Designing a minibinder against a YgiT-type zinc finger protein

A tyrosine on one of the target's strands is the landmark of this site, with a second tyrosine right after it and a lysine on either side of the pair. The target is a YgiT-type zinc finger protein from the Terrabacteria group, possibly just one domain of it, and the binder is an 84-residue minibinder.

Target sequence: MQRRNARQTMYDDCSFCGGRVQERLIPKVCWWGEQIVAIVDDVPTGVCDQCGEKYYKAQVLKEIEELLAQRDTRKTVCVPLAQYTPA

Starting binder: NHYSKIKRLEVNVTLEGRLYAVLEAEEADEEVARVVAEALRRNGARRVSVRPKRNVYVISYIHEGRLTILELFPNGDIIVKEPR

Modelled complex:
Amino acid sequence: MQRRNARQTMYDDCSFCGGRVQERLIPKVCWWGEQIVAIVDDVPTGVCDQCGEKYYKAQVLKEIEELLAQRDTRKTVCVPLAQYTPA
Amino acid sequence: NHYSKIKRLEVNVTLEGRLYAVLEAEEADEEVARVVAEALRRNGARRVSVRPKRNVYVISYIHEGRLTILELFPNGDIIVKEPR
Repeated sequence: MQRRNARQTMYDDCSFCGGRVQERLIPKVCWWGEQIVAIVDDVPTGVCDQCGEKYYKAQVLKEIEELLAQRDTRKTVCVPLAQYTPA
Repeated sequence: NHYSKIKRLEVNVTLEGRLYAVLEAEEADEEVARVVAEALRRNGARRVSVRPKRNVYVISYIHEGRLTILELFPNGDIIVKEPR
């Protein structure tokens, strides 16, 4: 049985800016190469309160991969798709 | 290698291609951090380094051109920094 008394939460200070990293449930956009292939909602994510850098527990990343490997009908969302056109 | 502290060590790749490790251990020290680093190296990580930072071990490496930083906590938790 391990005490957590000297351990901060499961995140250290932000390695980019030194700000505090706090866990939030936010969407994660998943890419395969240059294509967006999924959005996983409510992902536990450490977010730096100063710069917004994101940190993930390794176990959460593994769970996302297992979730996305399931071959079933999933909910979809509709978002605008715009094509960049040069001026 | 027979480290009774490690119950399970896996090296995975995210859908996006990022190499990372998942560890189940009751206690993680520098020796455990080096075992994790070697497992990453065996799975294609290059320039793998392990260094202490306050109460964690920072493991950094390059895999397929991507820099990844893991923070290994004494309780075995691993945090993966995803670049913006």

All structures and binding outcomes here are computed, and none has been checked by experiment.

At the start, the binder's sixth strand pairs with the target, making backbone hydrogen bonds from binder Ile78, Val80 and the loop residue Glu82 to target Ala58, Tyr56 and Lys54. The landmark, target Tyr55, lies against binder Ile79 and Lys81. Each variant is built on and compared with the working design, meaning the best so far. All substitutions are in the binder.

Variant 1. Ile69Leu changes a fifth-strand residue that has no stable contact with the target. Predicted binding is worse than that of the working design. No reliable bound arrangement emerges, so contacts cannot explain the loss. Isoleucine's beta-branched shape may simply suit the strand better.

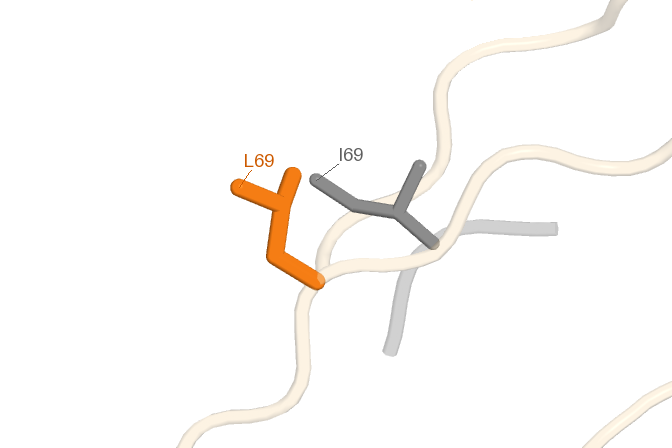
Ile69Leu, with the old side chain in gray and the new in orange; target residues, blue in these close-ups, are too distant to appear here. Each close-up shows one of several predicted models, with close polar atoms joined by dashes; the description keeps to bonds found in a majority of the models.

Variant 2. Glu10Arg and Ala21His come together. Glu10, on the first strand, forms a salt bridge with target Lys62, while Ala21, on the second, grazes target Ala58. The variant is predicted to bind less strongly than the working design, and its placement on the target is uncertain. Charge repulsion at 10 or crowding at 21 could be responsible, but the two cannot be separated here.

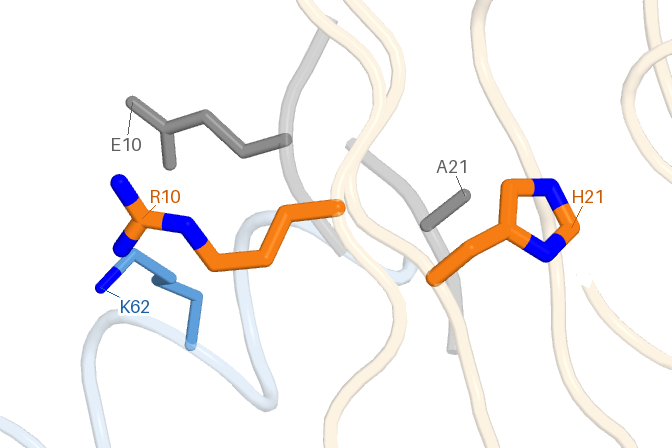
Glu10Arg and Ala21His, shown with target Lys62.

Variant 3. Asp77Glu and Ile79Val both fall on the sixth strand. Asp77 has no lasting target contact, whereas Ile79 rests against target Tyr11, Tyr55, Tyr56 and Lys57. This form performs better in the prediction and becomes the working design. Glu77 reaches target Met10 and Lys57, Val79 keeps all the old partners except Tyr56, and binder Val56 now meets target Asp12. The longer reach at 77 may help, though neither substitution is tested alone.

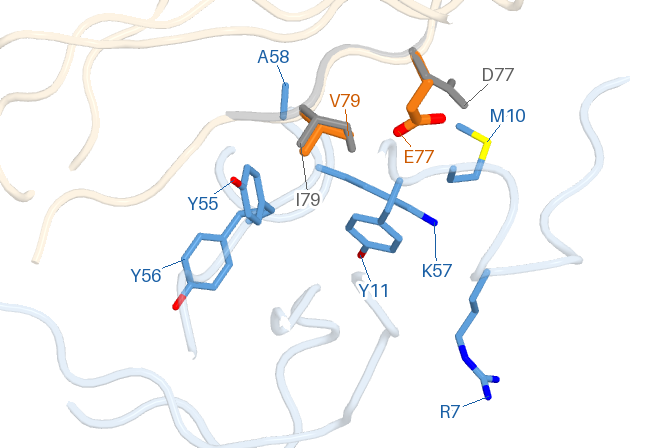
Asp77Glu and Ile79Val, with target residues including Met10, Tyr11, Tyr55 and Lys57.

Variant 4. Ala21Leu enlarges the second-strand alanine that lightly touches target Ala58. In this model, it leaves the binder far worse at binding, with no dependable bound arrangement. Its neighbours Tyr20 and Val22 both face the target, so position 21 probably points into the binder's own core, where leucine, like the earlier histidine, may not fit.

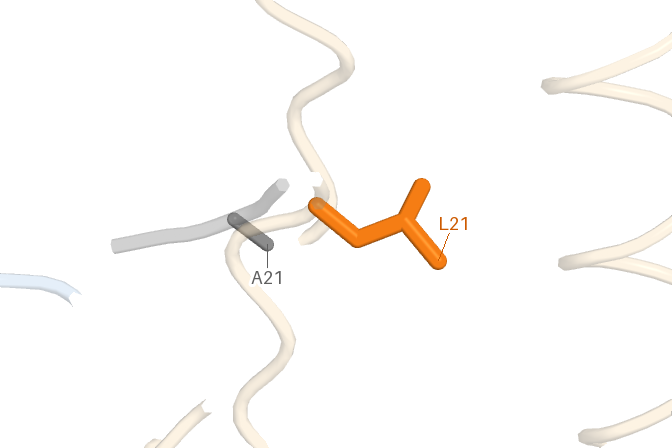
Ala21Leu, with no target residue near enough to draw.

Variant 5. Glu77Gln removes the charge from a side chain lying against target Met10 and Lys57. Predicted affinity holds steady, and the working design keeps Glu77. Glutamine still meets Lys57 but loses Met10, which suggests that neither the charge nor the methionine contact is essential.

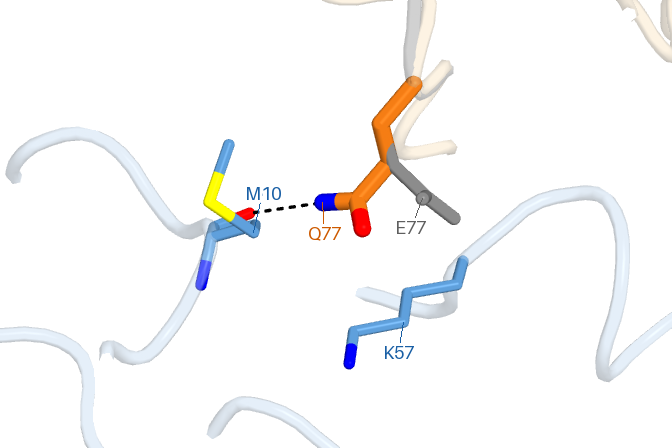
Glu77Gln beside target Met10 and Lys57.

Variant 6. Glu16Pro replaces a loop residue that forms a salt bridge with target Lys28, lies against Cys30 and Trp31, and hydrogen-bonds to the Trp31 backbone. The variant is computed to bind less strongly than the working design. Only a faint touch on Trp31 remains, and the likely cost is that proline's ring can replace neither polar interaction.

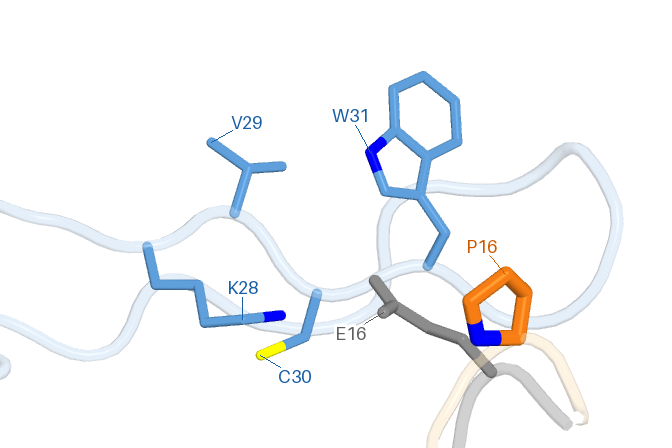
Glu16Pro with target Lys28, Val29, Cys30 and Trp31.

Variant 7. Glu16Leu and Arg84His alter two loop residues, which form salt bridges with target Lys28 and Glu53 respectively. Modelled binding is worse than that of the working design. Leu16 merely brushes target Leu61, while His84 retains Glu53 through packing and a hydrogen bond. Binder Lys53 gains a hydrogen bond to target Ser15, but binder Tyr20 and Val22 lose contacts with the target helix at Leu61 and Lys62. The binder seems to shift, and either substitution could contribute.

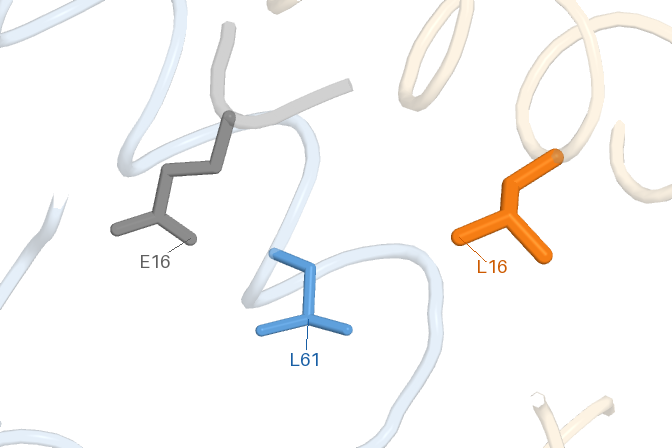
Glu16Leu near target Leu61, with the old binder overlaid on the new pose.

Variant 8. Glu71Leu removes a fifth-strand negative charge that sits close to another, target Asp12. The variant is predicted to bind about as strongly as the working design and is not kept. Leucine makes only glancing contact with target Asp12, Ser15 and Tyr55. Any relief from repulsion may be offset by putting a nonpolar group among polar neighbours.

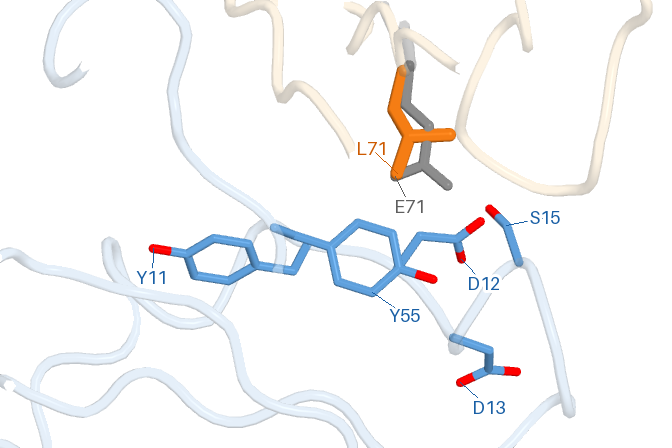
Glu71Leu with target Tyr11, Asp12, Asp13, Ser15 and Tyr55.

Variant 9. Ile78Leu changes a sixth-strand residue that meets target Ala58 through both its side chain and a backbone hydrogen bond. This form is predicted to perform worse than the working design. The hydrogen bond survives but the packing is lost, suggesting that isoleucine's shape matters as well as its hydrophobicity.

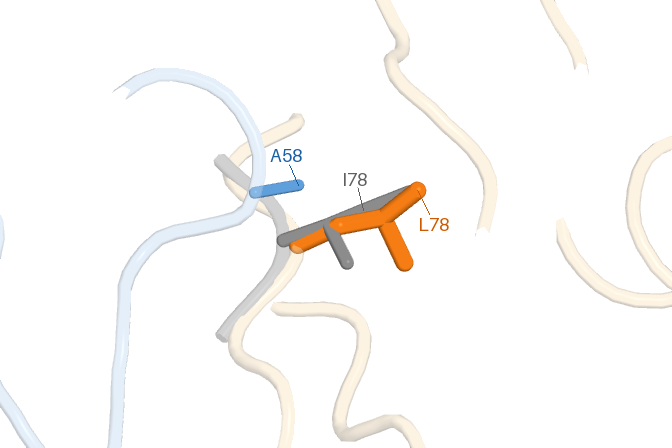
Ile78Leu next to target Ala58.

Variant 10. Ser60Thr adds a methyl group to a fourth-strand residue with no persistent target contact. In this model, the binder is no better or worse at binding, so Ser60 stays. Threonine does not engage the target either, which probably explains the indifference.

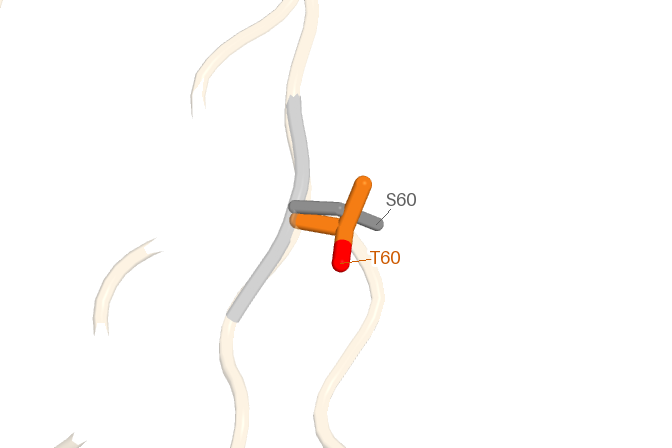
Ser60Thr, with no target residue within drawing range.

Variant 11. Asn12Asp is combined with Glu71Leu. Binder Asn12, on the first strand, just reaches target Lys62, and Glu71 sits near target Asp12. Computed affinity holds steady, and neither substitution is carried forward. The new aspartate finds no stable partner, Leu71 settles against target Tyr55, and binder Arg84 picks up target Phe16. The added packing brings no evident net gain.

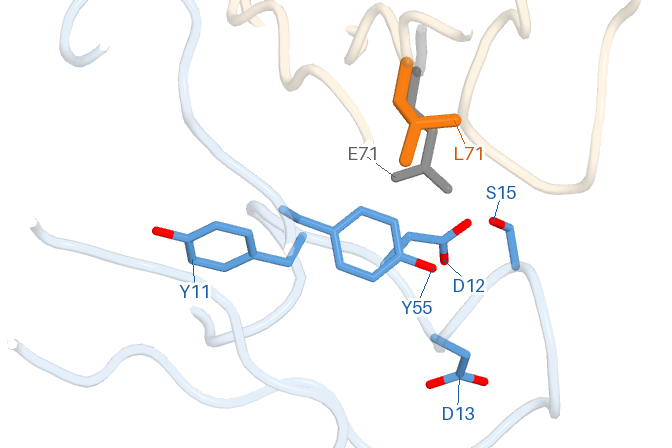
Glu71Leu in the double variant, with target residues including Asp12, Ser15 and Tyr55.

Variant 12. Lys81Ile replaces a sixth-strand lysine that hydrogen-bonds to target Ser15 and lies along target Glu53 and Tyr55. The variant is predicted to bind more strongly and becomes the working design. Ile81 gives up the hydrogen bond, keeps Glu53 and Tyr55, and adds target Phe16. Binder Ile69 also reaches Phe16, and binder Lys53 now bonds to Ser15. A strand-favoring hydrophobic residue plausibly completes a small nonpolar cluster around the two rings.

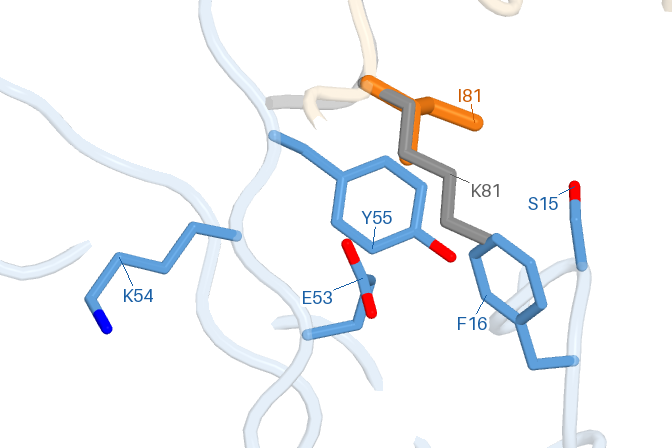
Lys81Ile with target Ser15, Phe16, Glu53, Lys54 and Tyr55.

Variant 13. Glu71Lys reverses the charge near target Asp12, at a residue that by now also hydrogen-bonds to target Ser15. Predicted binding is worse than that of the working design. Lys71 forms a salt bridge with Asp12 and hydrogen bonds to Ser15 and the Asp13 backbone, but binder Lys53 loses those very interactions. The new lysine seems to displace the existing one, crowding positive charge into a spot already served.

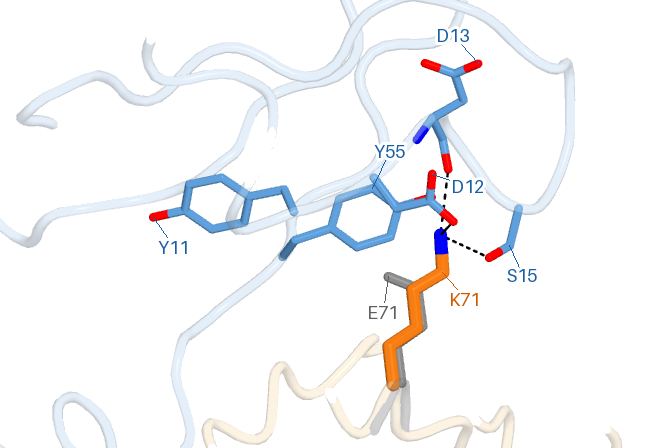
Glu71Lys with target residues including Asp12, Asp13 and Ser15.

Variant 14. Val80Asp changes a sixth-strand residue that pairs with the backbone of target Tyr56 and nestles against Ala58 and Leu61. The variant is expected to bind far less strongly than the working design. Asp80 keeps the backbone bond and Leu61 but loses Ala58. Binder Tyr20 also loses Ala58 and its hydrogen bond to target Lys62, although some contacts form elsewhere. The likely penalty is burying a carboxylate in a nonpolar patch.

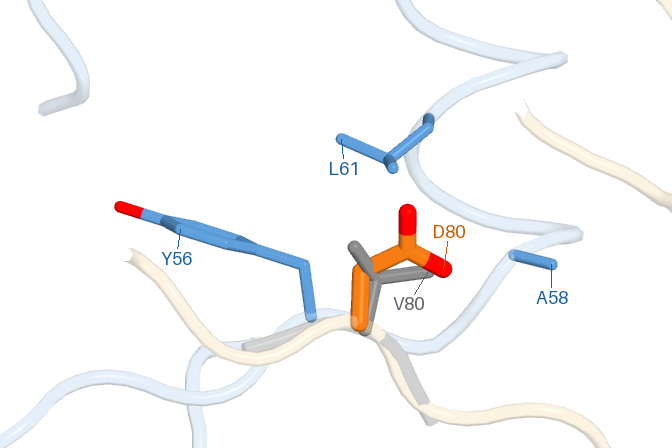
Val80Asp with target Tyr56, Ala58 and Leu61.

Variant 15. Val79Ile restores the starting residue where valine touches target Tyr11, Tyr55 and Lys57. This form performs on a par with the working design in the prediction, so Val79 stays. Isoleucine regains target Tyr56 to no clear benefit. Either residue seems to fit, hinting that the gain in variant 3 owes more to Asp77Glu, although the background has since changed.

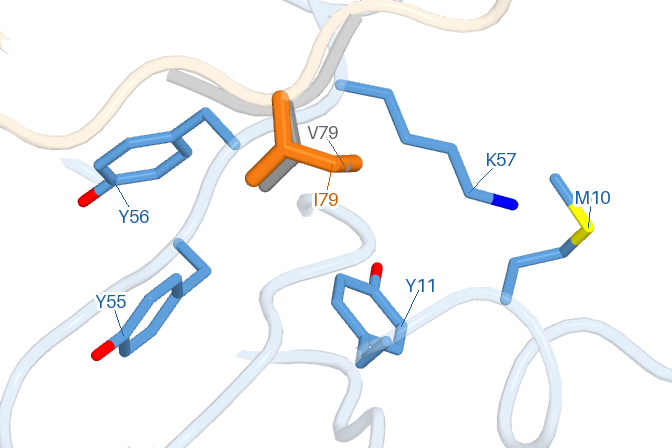
Val79Ile with target Met10, Tyr11, Tyr55, Tyr56 and Lys57.

Variant 16. Glu16Met puts a flexible, uncharged side chain in place of the loop glutamate that engages target Lys28, Cys30 and Trp31. In this model, it leaves the binder worse at binding. Methionine lies against Trp31 without the salt bridge or hydrogen bond. Elsewhere, binder Asn75 meets target Met10 and binder Glu82 regains its starting backbone bond to target Lys54, apparently too little to replace the carboxylate.

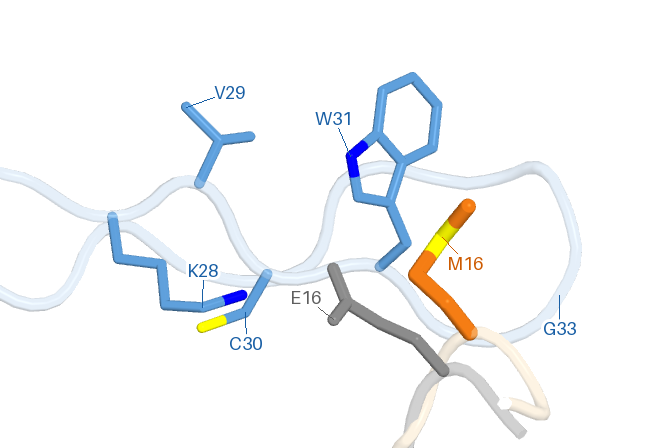
Glu16Met with target residues including Lys28, Cys30 and Trp31.

Variant 17. Ile78Met swaps in an unbranched side chain where isoleucine sits against target Ala58. Predicted affinity declines. As with leucine, the backbone hydrogen bond remains and the packing disappears. Branching close to the backbone may be what brings this side chain into contact with so small a partner.

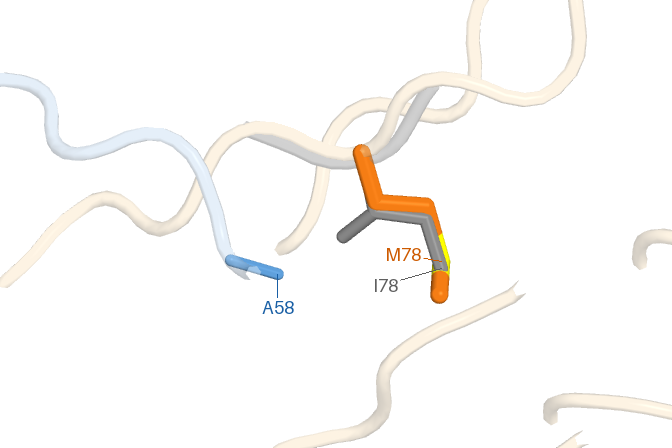
Ile78Met next to target Ala58.

Variant 18. Glu82Phe replaces the loop residue just past the sixth strand, which forms a salt bridge with target Lys28 and touches target Tyr56. The variant is computed to bind more strongly and becomes the working design. Phe82 gives up the salt bridge and lies against both Tyr56 and Leu61. Its ring probably extends the nonpolar patch around binder Val80, while binder Glu16 still pairs with Lys28.

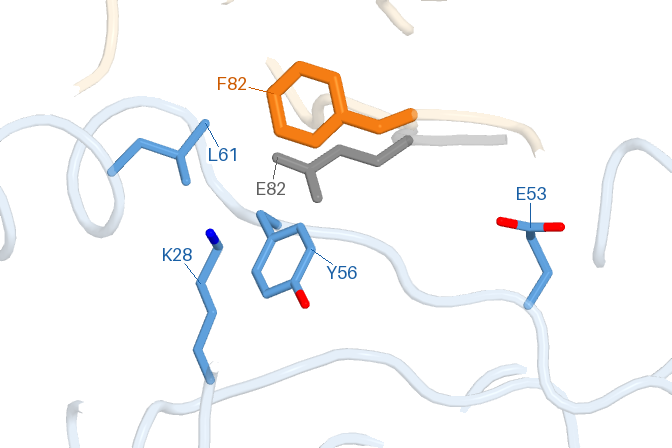
Glu82Phe with target Lys28, Glu53, Tyr56 and Leu61.

The best design overall is variant 18, which carries Asp77Glu, Ile79Val, Lys81Ile and Glu82Phe. It is predicted to bind far better than the starting binder, and its interface is modelled with confidence.

Final binder: NHYSKIKRLEVNVTLEGRLYAVLEAEEADEEVARVVAEALRRNGARRVSVRPKRNVYVISYIHEGRLTILELFPNGEIVVIFPR

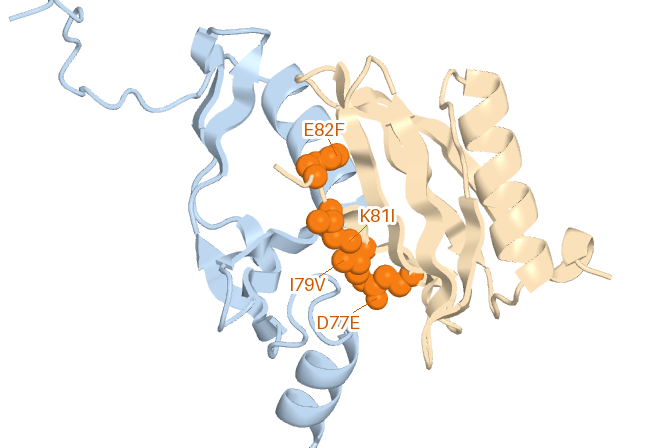
The whole final complex, with the target in pale blue, the binder in pale orange and the side chains that differ from the start as orange spheres.

Against this target, the predictions favor a binder strand that pairs with the backbone at target Tyr56 and Ala58 and carries beta-branched hydrophobic side chains. That means isoleucine at binder position 78 against Ala58, valine or isoleucine at 79 against Tyr11 and Tyr55, valine at 80 against Ala58 and Leu61, and isoleucine at 81 against Phe16 and Tyr55. Phenylalanine at 82 extends this surface over target Tyr56 and Leu61, and glutamate and glutamine serve about equally at 77.

Around that strand, the favored design keeps binder Glu16 for target Lys28 and the Trp31 backbone, and binder Lys53 for the target's acidic loop. Binder Tyr20 and Val22 cover the target helix, and binder Phe73 covers target Met10 through Asp12, though none of these three is varied. The predictions also favor leaving binder Ala21 small and Ile69 as it is, despite their slight or absent contacts at the start. They argue most strongly against aspartate at 80 and a bulky residue at 21, and also against losing the carboxylate at 16, using leucine or methionine at 78, or adding a competing lysine at 71.